The target is a Phage-Barnase-EndoU-ColicinE5/D-RelE like nuclease 2 domain-containing protein from Candidatus Roizmanbacteria, possibly just one domain of it.

Target sequence: MSHQTFKSRSDVPIRLTSERLAHILENHQEMMSYVFELEVIIRDPDYIIEGKQQERISLREYKNYYLVVIYKEDQNTKDGFIITAFKTTNIQYYSRKNILWKKI

The binder is a nanobody, numbered sequentially along its chain.

Starting sequence: QVQLVETGGGLVQPGGSLRLSCTASGFTYSIDLMTWYRQAPGKQRELVAVITSGGGIINYTDSVRGRFTISRDNTKNMVYLQMNSLKPEDTAVYYCNVNLADSWGQGTQVTVSS

Structure prediction before any mutation:
């Protein structure tokens, strides 16, 4: 299976497969402009919040929007994978979530 | 070990057309995703067009939608980018990629100028 790997803040390799990228671009066409930002969102987010089913949600804050990557990671097995990514302006929704980590 | 070779670039006048070709070799897995990127001097590399195996998903960045067409020939492991109605802002080095390979070809220069 072909993939790229990005290190999370926890130094866990997070896989992005070609299949997952195709899914992202099908469902979130705006991400065509941000494919090279996926690495920095994982490596150097502004926030990490708790998602459903132990998912992690990394966000980078820009002028009027967030870029969001949803992923899972397991620090014991040193393995993780990207579920999806998108751009959003719904700042209110994400401000209500449990923040796992925030950049100072 | 993936090797990517881009061809078909050149100098063309505004409103003209070019067809880029990409040959991919040196992989041991099926190709799920083929992409075209471009990089203009002093700018970040940007994704231009994407096509999946079987052709189920075809997408373009907004600045080229309606002018560029991505296509593939699975029998020859080739991907193409037909570029019509070219504008000076399309001037860039164009690169292809397959399945998010870590290697890049040399790219092919497209220059749109009178």
């Amino acid at each position: 299976m072909s993939h790229q790997t990005f290190k999370s803040r926890s130094d866990v390799p997070i896989r992005l497969t070609s299949e997952r990228l195709a899914h992202i671009l099908e469902n979130h066409q705006e991400m065509m402009s941000y494919v090279f930002e996926l690495e920095v969102i994982i490596r150097d987010p502004d926030y990490i919040i708790e998602g459903k089913q132990q998912e992690r949600i990394s966000l980078r804050e820009y002028k009027n929007y967030y870029l969001v990557v949803i992923y899972k990671e397991d620090q014991n097995t040193k393995d993780g994978f990207i579920i999806t990514a998108f751009k959003t302006t719904n700042i209110q929704y994400y401000s209500r979530k449990n923040i796992l980590w925030k950049k100072i | 070990q993936v090797q990517l070779v881009e061809t078909g670039g050149g100098l063309v006048q505004p409103g003209g057309s070019l067809r880029l070709s990409c040959t991919a070799s040196g992989f041991t897995y099926s190709i799920d995703l083929m992409t075209w990127y471009r990089q203009a001097p002093g700018k970040q590399r940007e994704l231009v067009a994407v096509i999946t195996s079987g052709g189920g998903i075809i997408n373009y960045t907004d600045s080229v939608r309606g002018r560029f067409t991505i296509s593939r020939d699975n029998t020859k492991n080739m991907v193409y980018l037909q570029m019509n109605s070219l504008k000076p802002e399309d001037t860039a080095v164009y690169y292809c990629n397959v399945n998010l390979a870590d290697s890049w070809g040399q790219g092919t220069q497209v220059t749109v100028s009178s």

The site covers the target's N-terminus, a strand residue at Leu16, and helical surface from Ser18 to Glu37. All structures are computed, and each edit's effect is inferred from them rather than measured.

## Mutant 1

Q: Is the Leu33Trp plus Ile57Leu mutant worth pursuing for binding?

A: No, it is predicted to bind worse. CDR1's Leu33 originally rests on target Ser18, Leu21 and Ala22, and CDR2's Ile57 on target Glu26. The mutant cannot be placed reliably. Tryptophan may be too bulky, but the edits are not separated here.

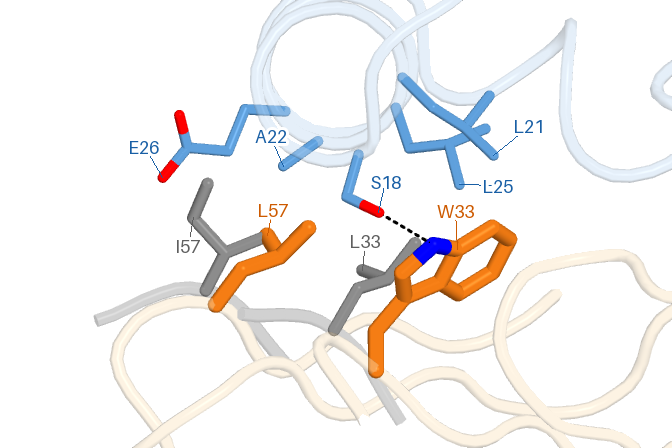
Leu33Trp and Ile57Leu near target Leu21, Ala22 and Glu26, with old side chains gray, new ones orange and target residues blue. Throughout, dashed lines are the polar contacts of just the one model drawn; the discussion ignores those that don't recur across predictions.

## Mutant 2

Q: Is Tyr29Arg predicted to make the better binder?

A: No, a comparable one. In CDR1, tyrosine lies against target Ser2, while arginine only grazes Met1 and Ser2, suggesting that the ring contributes little.

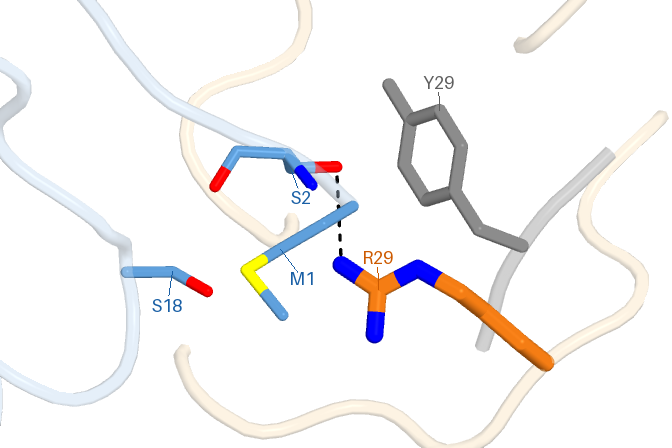
Tyr29Arg near target Met1 and Ser2.

## Mutant 3

Q: Does Asn59Arg weaken predicted binding?

A: No, it strengthens it, and becomes the running best. In CDR2, asparagine hydrogen-bonds to the target's Leu25 backbone and touches Gln29 and Met32. Arginine keeps these contacts and adds hydrogen bonds to Gln29 and the Glu26 backbone, probably thanks to its reach and multiple donors. Binder Thr52 also gains a bond to target Glu26.

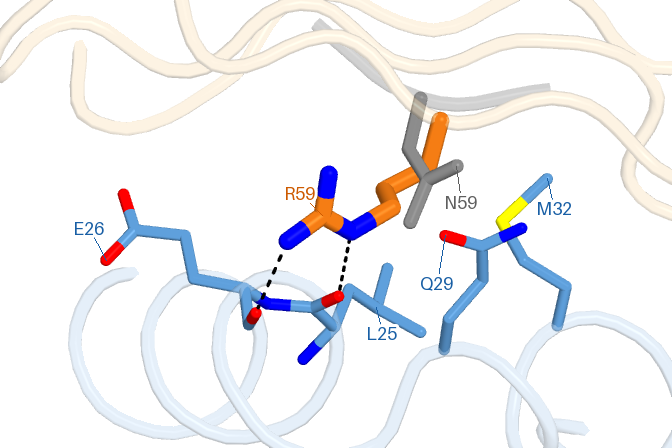
Asn59Arg near target Leu25, Glu26, Gln29 and Met32.

## Mutant 4

Q: How would Asp32Asn with Val50Trp change engagement with the target?

A: Predicted engagement weakens greatly. CDR1's Asp32 had hydrogen-bonded to target Ser18, and CDR2's Val50 sat against target Leu25 and Met32. No dependable arrangement emerges now. Tryptophan could crowd that hydrophobic patch, though either edit may be responsible.

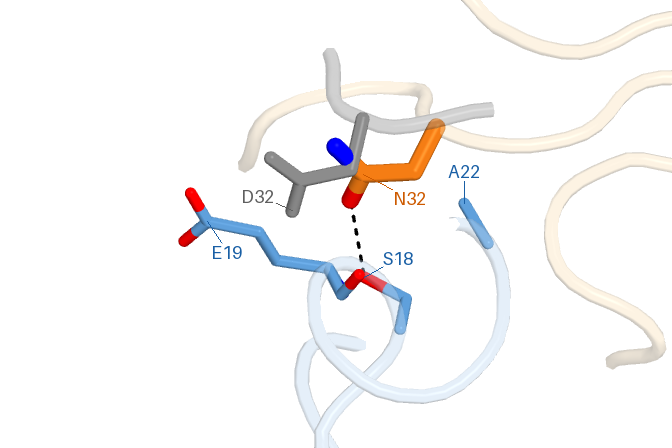
Asp32Asn near target Ser18, Glu19 and Ala22.

## Mutant 5

Q: With Thr52Ala and Leu100Pro, is the binder stronger or weaker?

A: Much weaker, by prediction. Alanine loses CDR2 threonine's contacts with target Ala22 and Glu26, including the hydrogen bond. In CDR3, leucine had touched target Gln4, Leu16, Ser18 and Leu21, whereas the shorter, rigid proline reaches only Gln4. Both losses could matter.

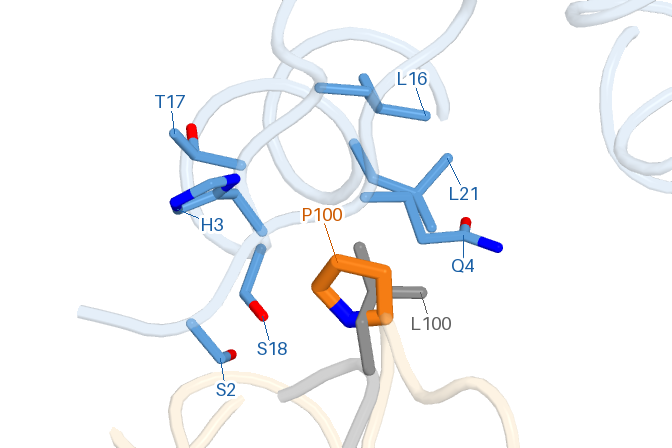
Leu100Pro near target Gln4, Leu16, Ser18 and Leu21.

## Mutant 6

Q: Does Asp32Phe make the binder stick better?

A: No, predicted binding is far worse. Aspartate bonds to target Ser18 and touches Glu19, and with phenylalanine the complex becomes uncertain. Losing that hydrogen bond may be costly in this sequence background.

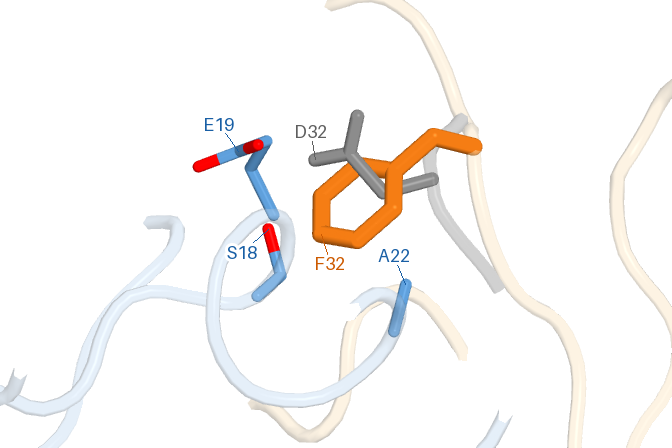
Asp32Phe, laid onto the earlier design's pose, near target Ser18, Glu19 and Ala22.

## Mutant 7

Q: Is Ala101Thr worth pursuing for binding?

A: No, it is expected to bind far worse. This CDR3 alanine has no lasting target contact, and threonine just brushes target Ser2. Elsewhere, binder Thr52 lets go of target Glu26. The local contacts do not explain so large a drop.

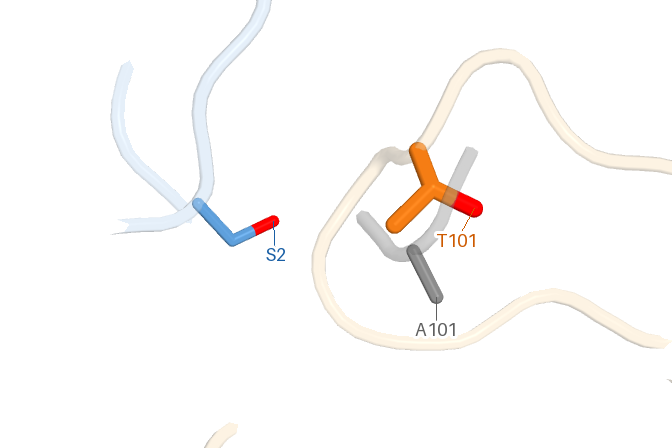
Ala101Thr near target Ser2.

## Mutant 8

Q: Is Ile57Glu with Arg59His predicted to be the better binder?

A: No, far worse. Glutamate touches target Glu26 as isoleucine did, but brings two negative charges together. Histidine leans on target Leu25 and Glu26 without arginine's hydrogen bonds. Repulsion and lost bonds are both plausible causes.

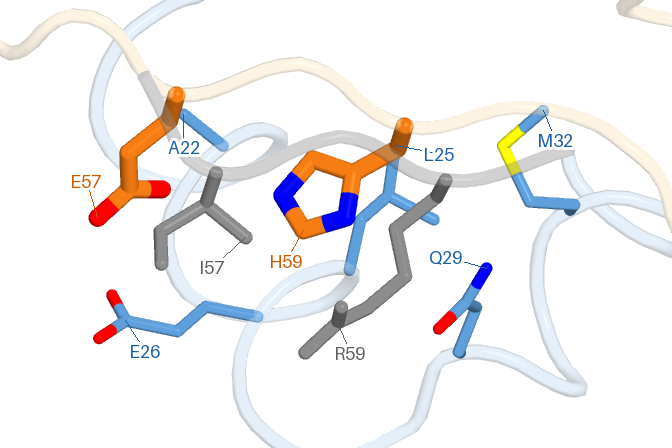
Ile57Glu and Arg59His near target Leu25, Glu26 and Gln29.

## Mutant 9

Q: Does Ile57Leu weaken predicted binding?

A: No, it strengthens it, and is carried forward. Isoleucine touches target Glu26, while leucine also reaches Ala22, although binder Thr52 loses its hold on Glu26. Branching farther from the backbone may fit this helix better. The result casts suspicion on Leu33Trp in mutant 1.

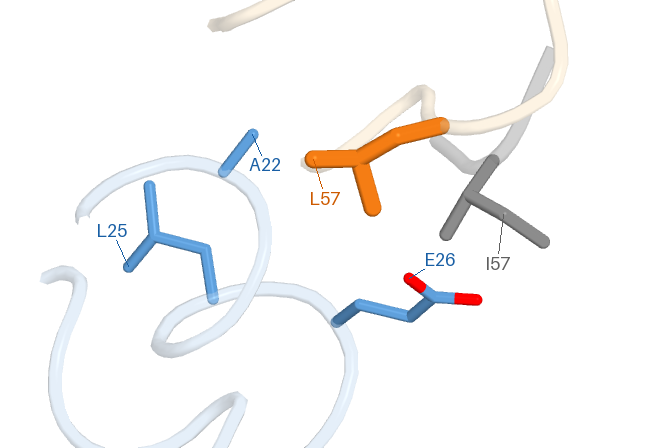
Ile57Leu near target Ala22, Leu25 and Glu26.

## Mutant 10

Q: How would Asn99Asp change engagement with the target?

A: Predicted engagement is essentially unchanged, so the running best stays. CDR3's asparagine touches target Ser2 and Ser18, whereas aspartate hydrogen-bonds to Ser18. Binder Arg59 loses its bond to the target's Leu25 backbone, perhaps offsetting the gain.

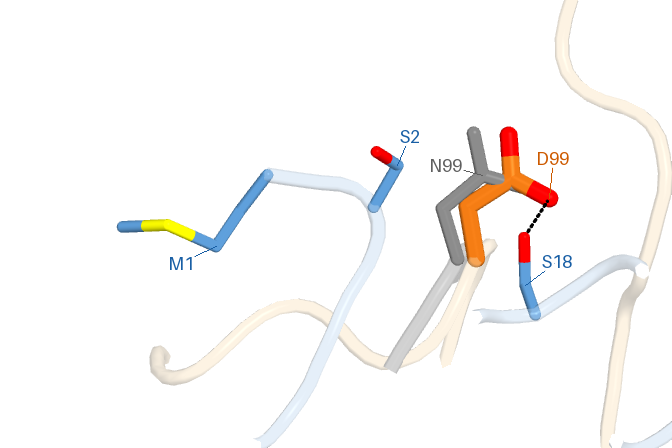
Asn99Asp near target Ser2 and Ser18.

## Mutant 11

Q: With Asp32Phe and Asn99Asp, is the binder stronger or weaker?

A: Stronger, by prediction, making this the running best. Asp32 had been only skimming target Ser18, while phenylalanine spreads across Ser18, Glu19 and Ala22. Asp99 turns asparagine's simple contacts into hydrogen bonds, to target Ser18 and, through its backbone, Ser2.

Since Asn99Asp alone is neutral, the ring appears to bring the gain. Asp99 may free position 32 by supplying the Ser18 bond, although Leu57 is also new since mutant 6.

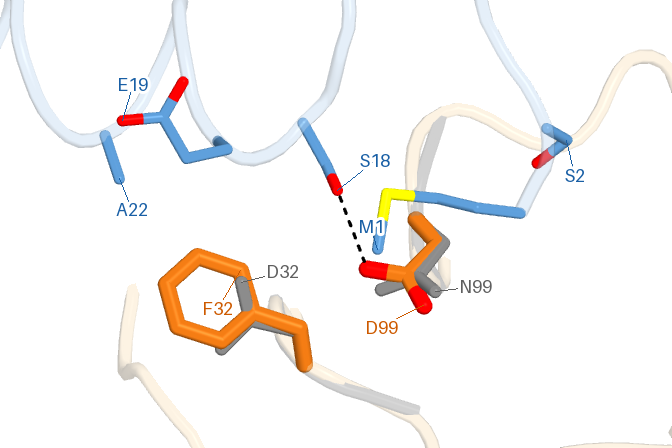
Asp32Phe and Asn99Asp near target Ser2, Ser18, Glu19 and Ala22.

## Mutant 12

Q: Do Arg59Asn and Leu100Met make the binder stick better?

A: No, modelled binding is worse. Asparagine trades arginine's bonds to target Gln29 and the Glu26 backbone for one to the Leu25 backbone. Methionine keeps leucine's target contacts except Thr17. Mutant 3 points toward the loss of arginine, but methionine's share is unknown.

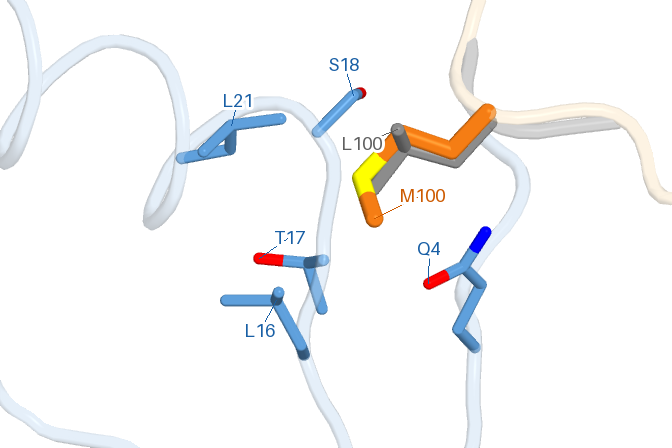
Leu100Met near target Gln4, Leu16, Thr17, Ser18 and Leu21.

## Mutant 13

Q: Is Arg59Asp worth pursuing for binding?

A: No, it is predicted to bind worse. Arginine's hydrogen bonds vanish, leaving faint contact with target Gln29 and Met32. A short, acidic side chain cannot donate to a backbone carbonyl, which probably contributes.

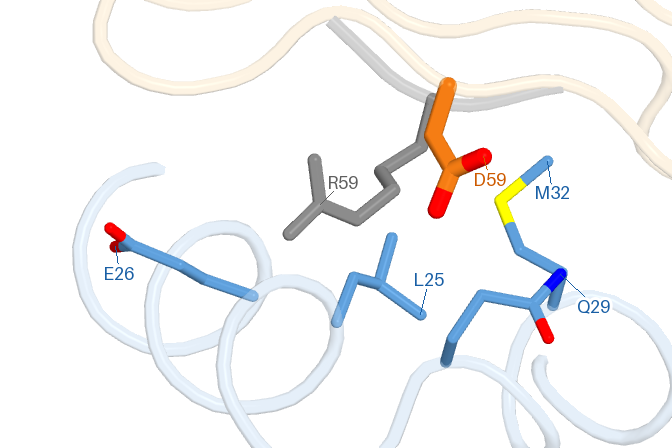
Arg59Asp near target Glu26, Gln29 and Met32.

## Mutant 14

Q: Is Leu100His predicted to make the better binder?

A: No, a far worse one. Leucine nestles among target Gln4, Leu16, Thr17, Ser18 and Leu21. With histidine, the nanobody docks differently and this residue merely grazes target Glu19. A polar ring seems ill suited to leucine's partly hydrophobic niche.

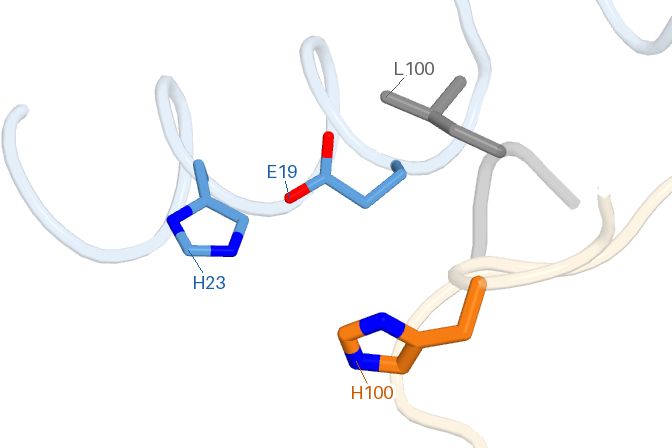
Leu100His near target Glu19 and His23, with the old binder laid onto the new pose.

## Mutant 15

Q: Does Thr52Phe weaken predicted binding?

A: Yes, greatly. Threonine now only skims target Ala22. Phenylalanine presses against it, but binder Leu57 loses its own contact there, suggesting that the ring crowds out a useful neighbor.

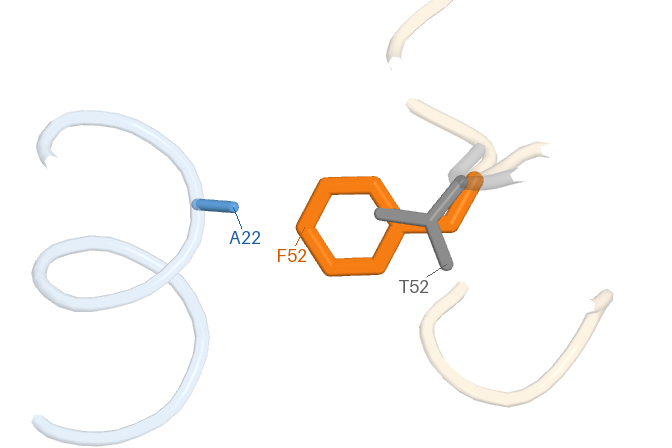
Thr52Phe near target Ala22.

## Mutant 16

Q: How would Tyr29Lys change engagement with the target?

A: Predicted engagement stays about level, and the edit is not kept. Tyrosine touches target Met1, while lysine finds no consistent partner. As with arginine, the ring appears dispensable.

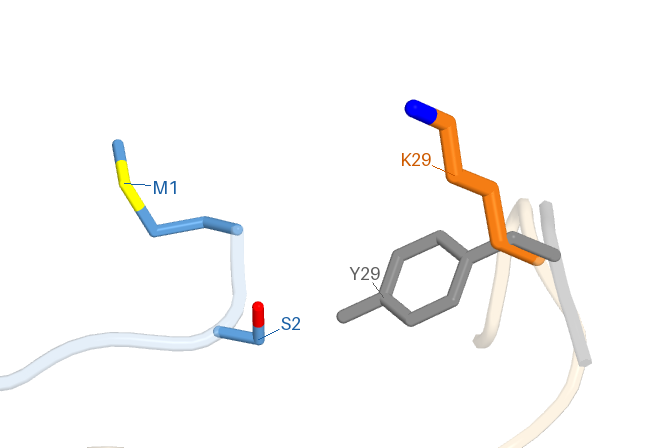
Tyr29Lys near target Met1 and Ser2.

## Mutant 17

Q: With Leu33Ala, is the binder stronger or weaker?

A: Much weaker, by prediction. Leucine fits against target Ser18 and Leu21, and with alanine no trustworthy complex is found. Together with the tryptophan mutant, this suggests that the spot needs a medium-sized hydrophobic side chain.

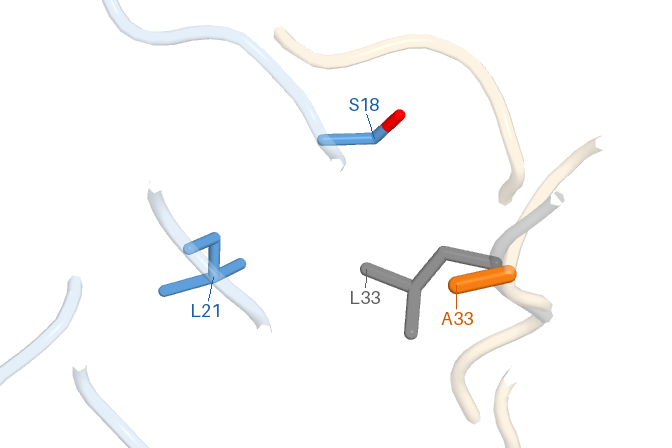
Leu33Ala, laid onto the earlier design's pose, near target Ser18 and Leu21.

## The overall best

Mutant 11 is the best design, carrying Asp32Phe, Ile57Leu, Asn59Arg and Asn99Asp. It is predicted to bind far better than the start, with a confidently modelled interface.

Final sequence: QVQLVETGGGLVQPGGSLRLSCTASGFTYSIFLMTWYRQAPGKQRELVAVITSGGGLIRYTDSVRGRFTISRDNTKNMVYLQMNSLKPEDTAVYYCNVDLADSWGQGTQVTVSS

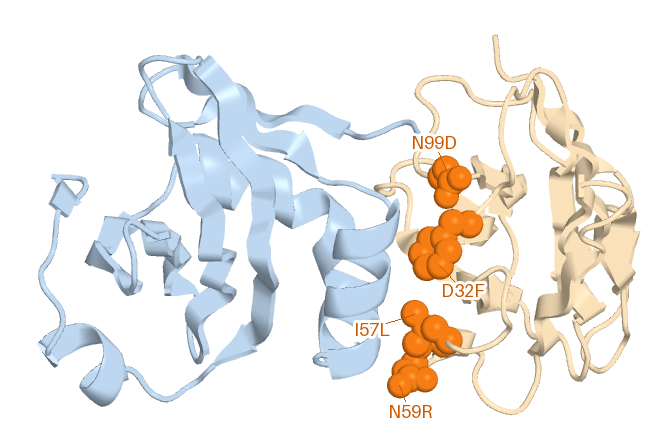
The final complex, with the target pale blue, the binder pale orange and side chains that differ from the start as orange spheres.

## What the target wants

The predictions favor leucines at binder positions 33 and 100, both against target Ser18 and Leu21, and another at 57, spanning target Ala22 and Glu26. Binder position 59 does best with arginine, a long hydrogen-bond donor that reaches target Gln29 and the Glu26 backbone. Phenylalanine at 32 is favored alongside Leu57 and Asp99, the latter bonding to target Ser18.

The binder's framework adds contacts that no mutant probes: Tyr37 and Arg45 on target Phe36, and Leu47 on target Met32 and Val35. Binder position 29 tolerates arginine or lysine.

In the binder, the predictions argue against alanine at 33, phenylalanine at 52, aspartate at 59, histidine at 100 and threonine at 101. Tryptophan at 33 or 50, glutamate at 57 and proline at 100 also look unfavorable, though each appears only with a second edit.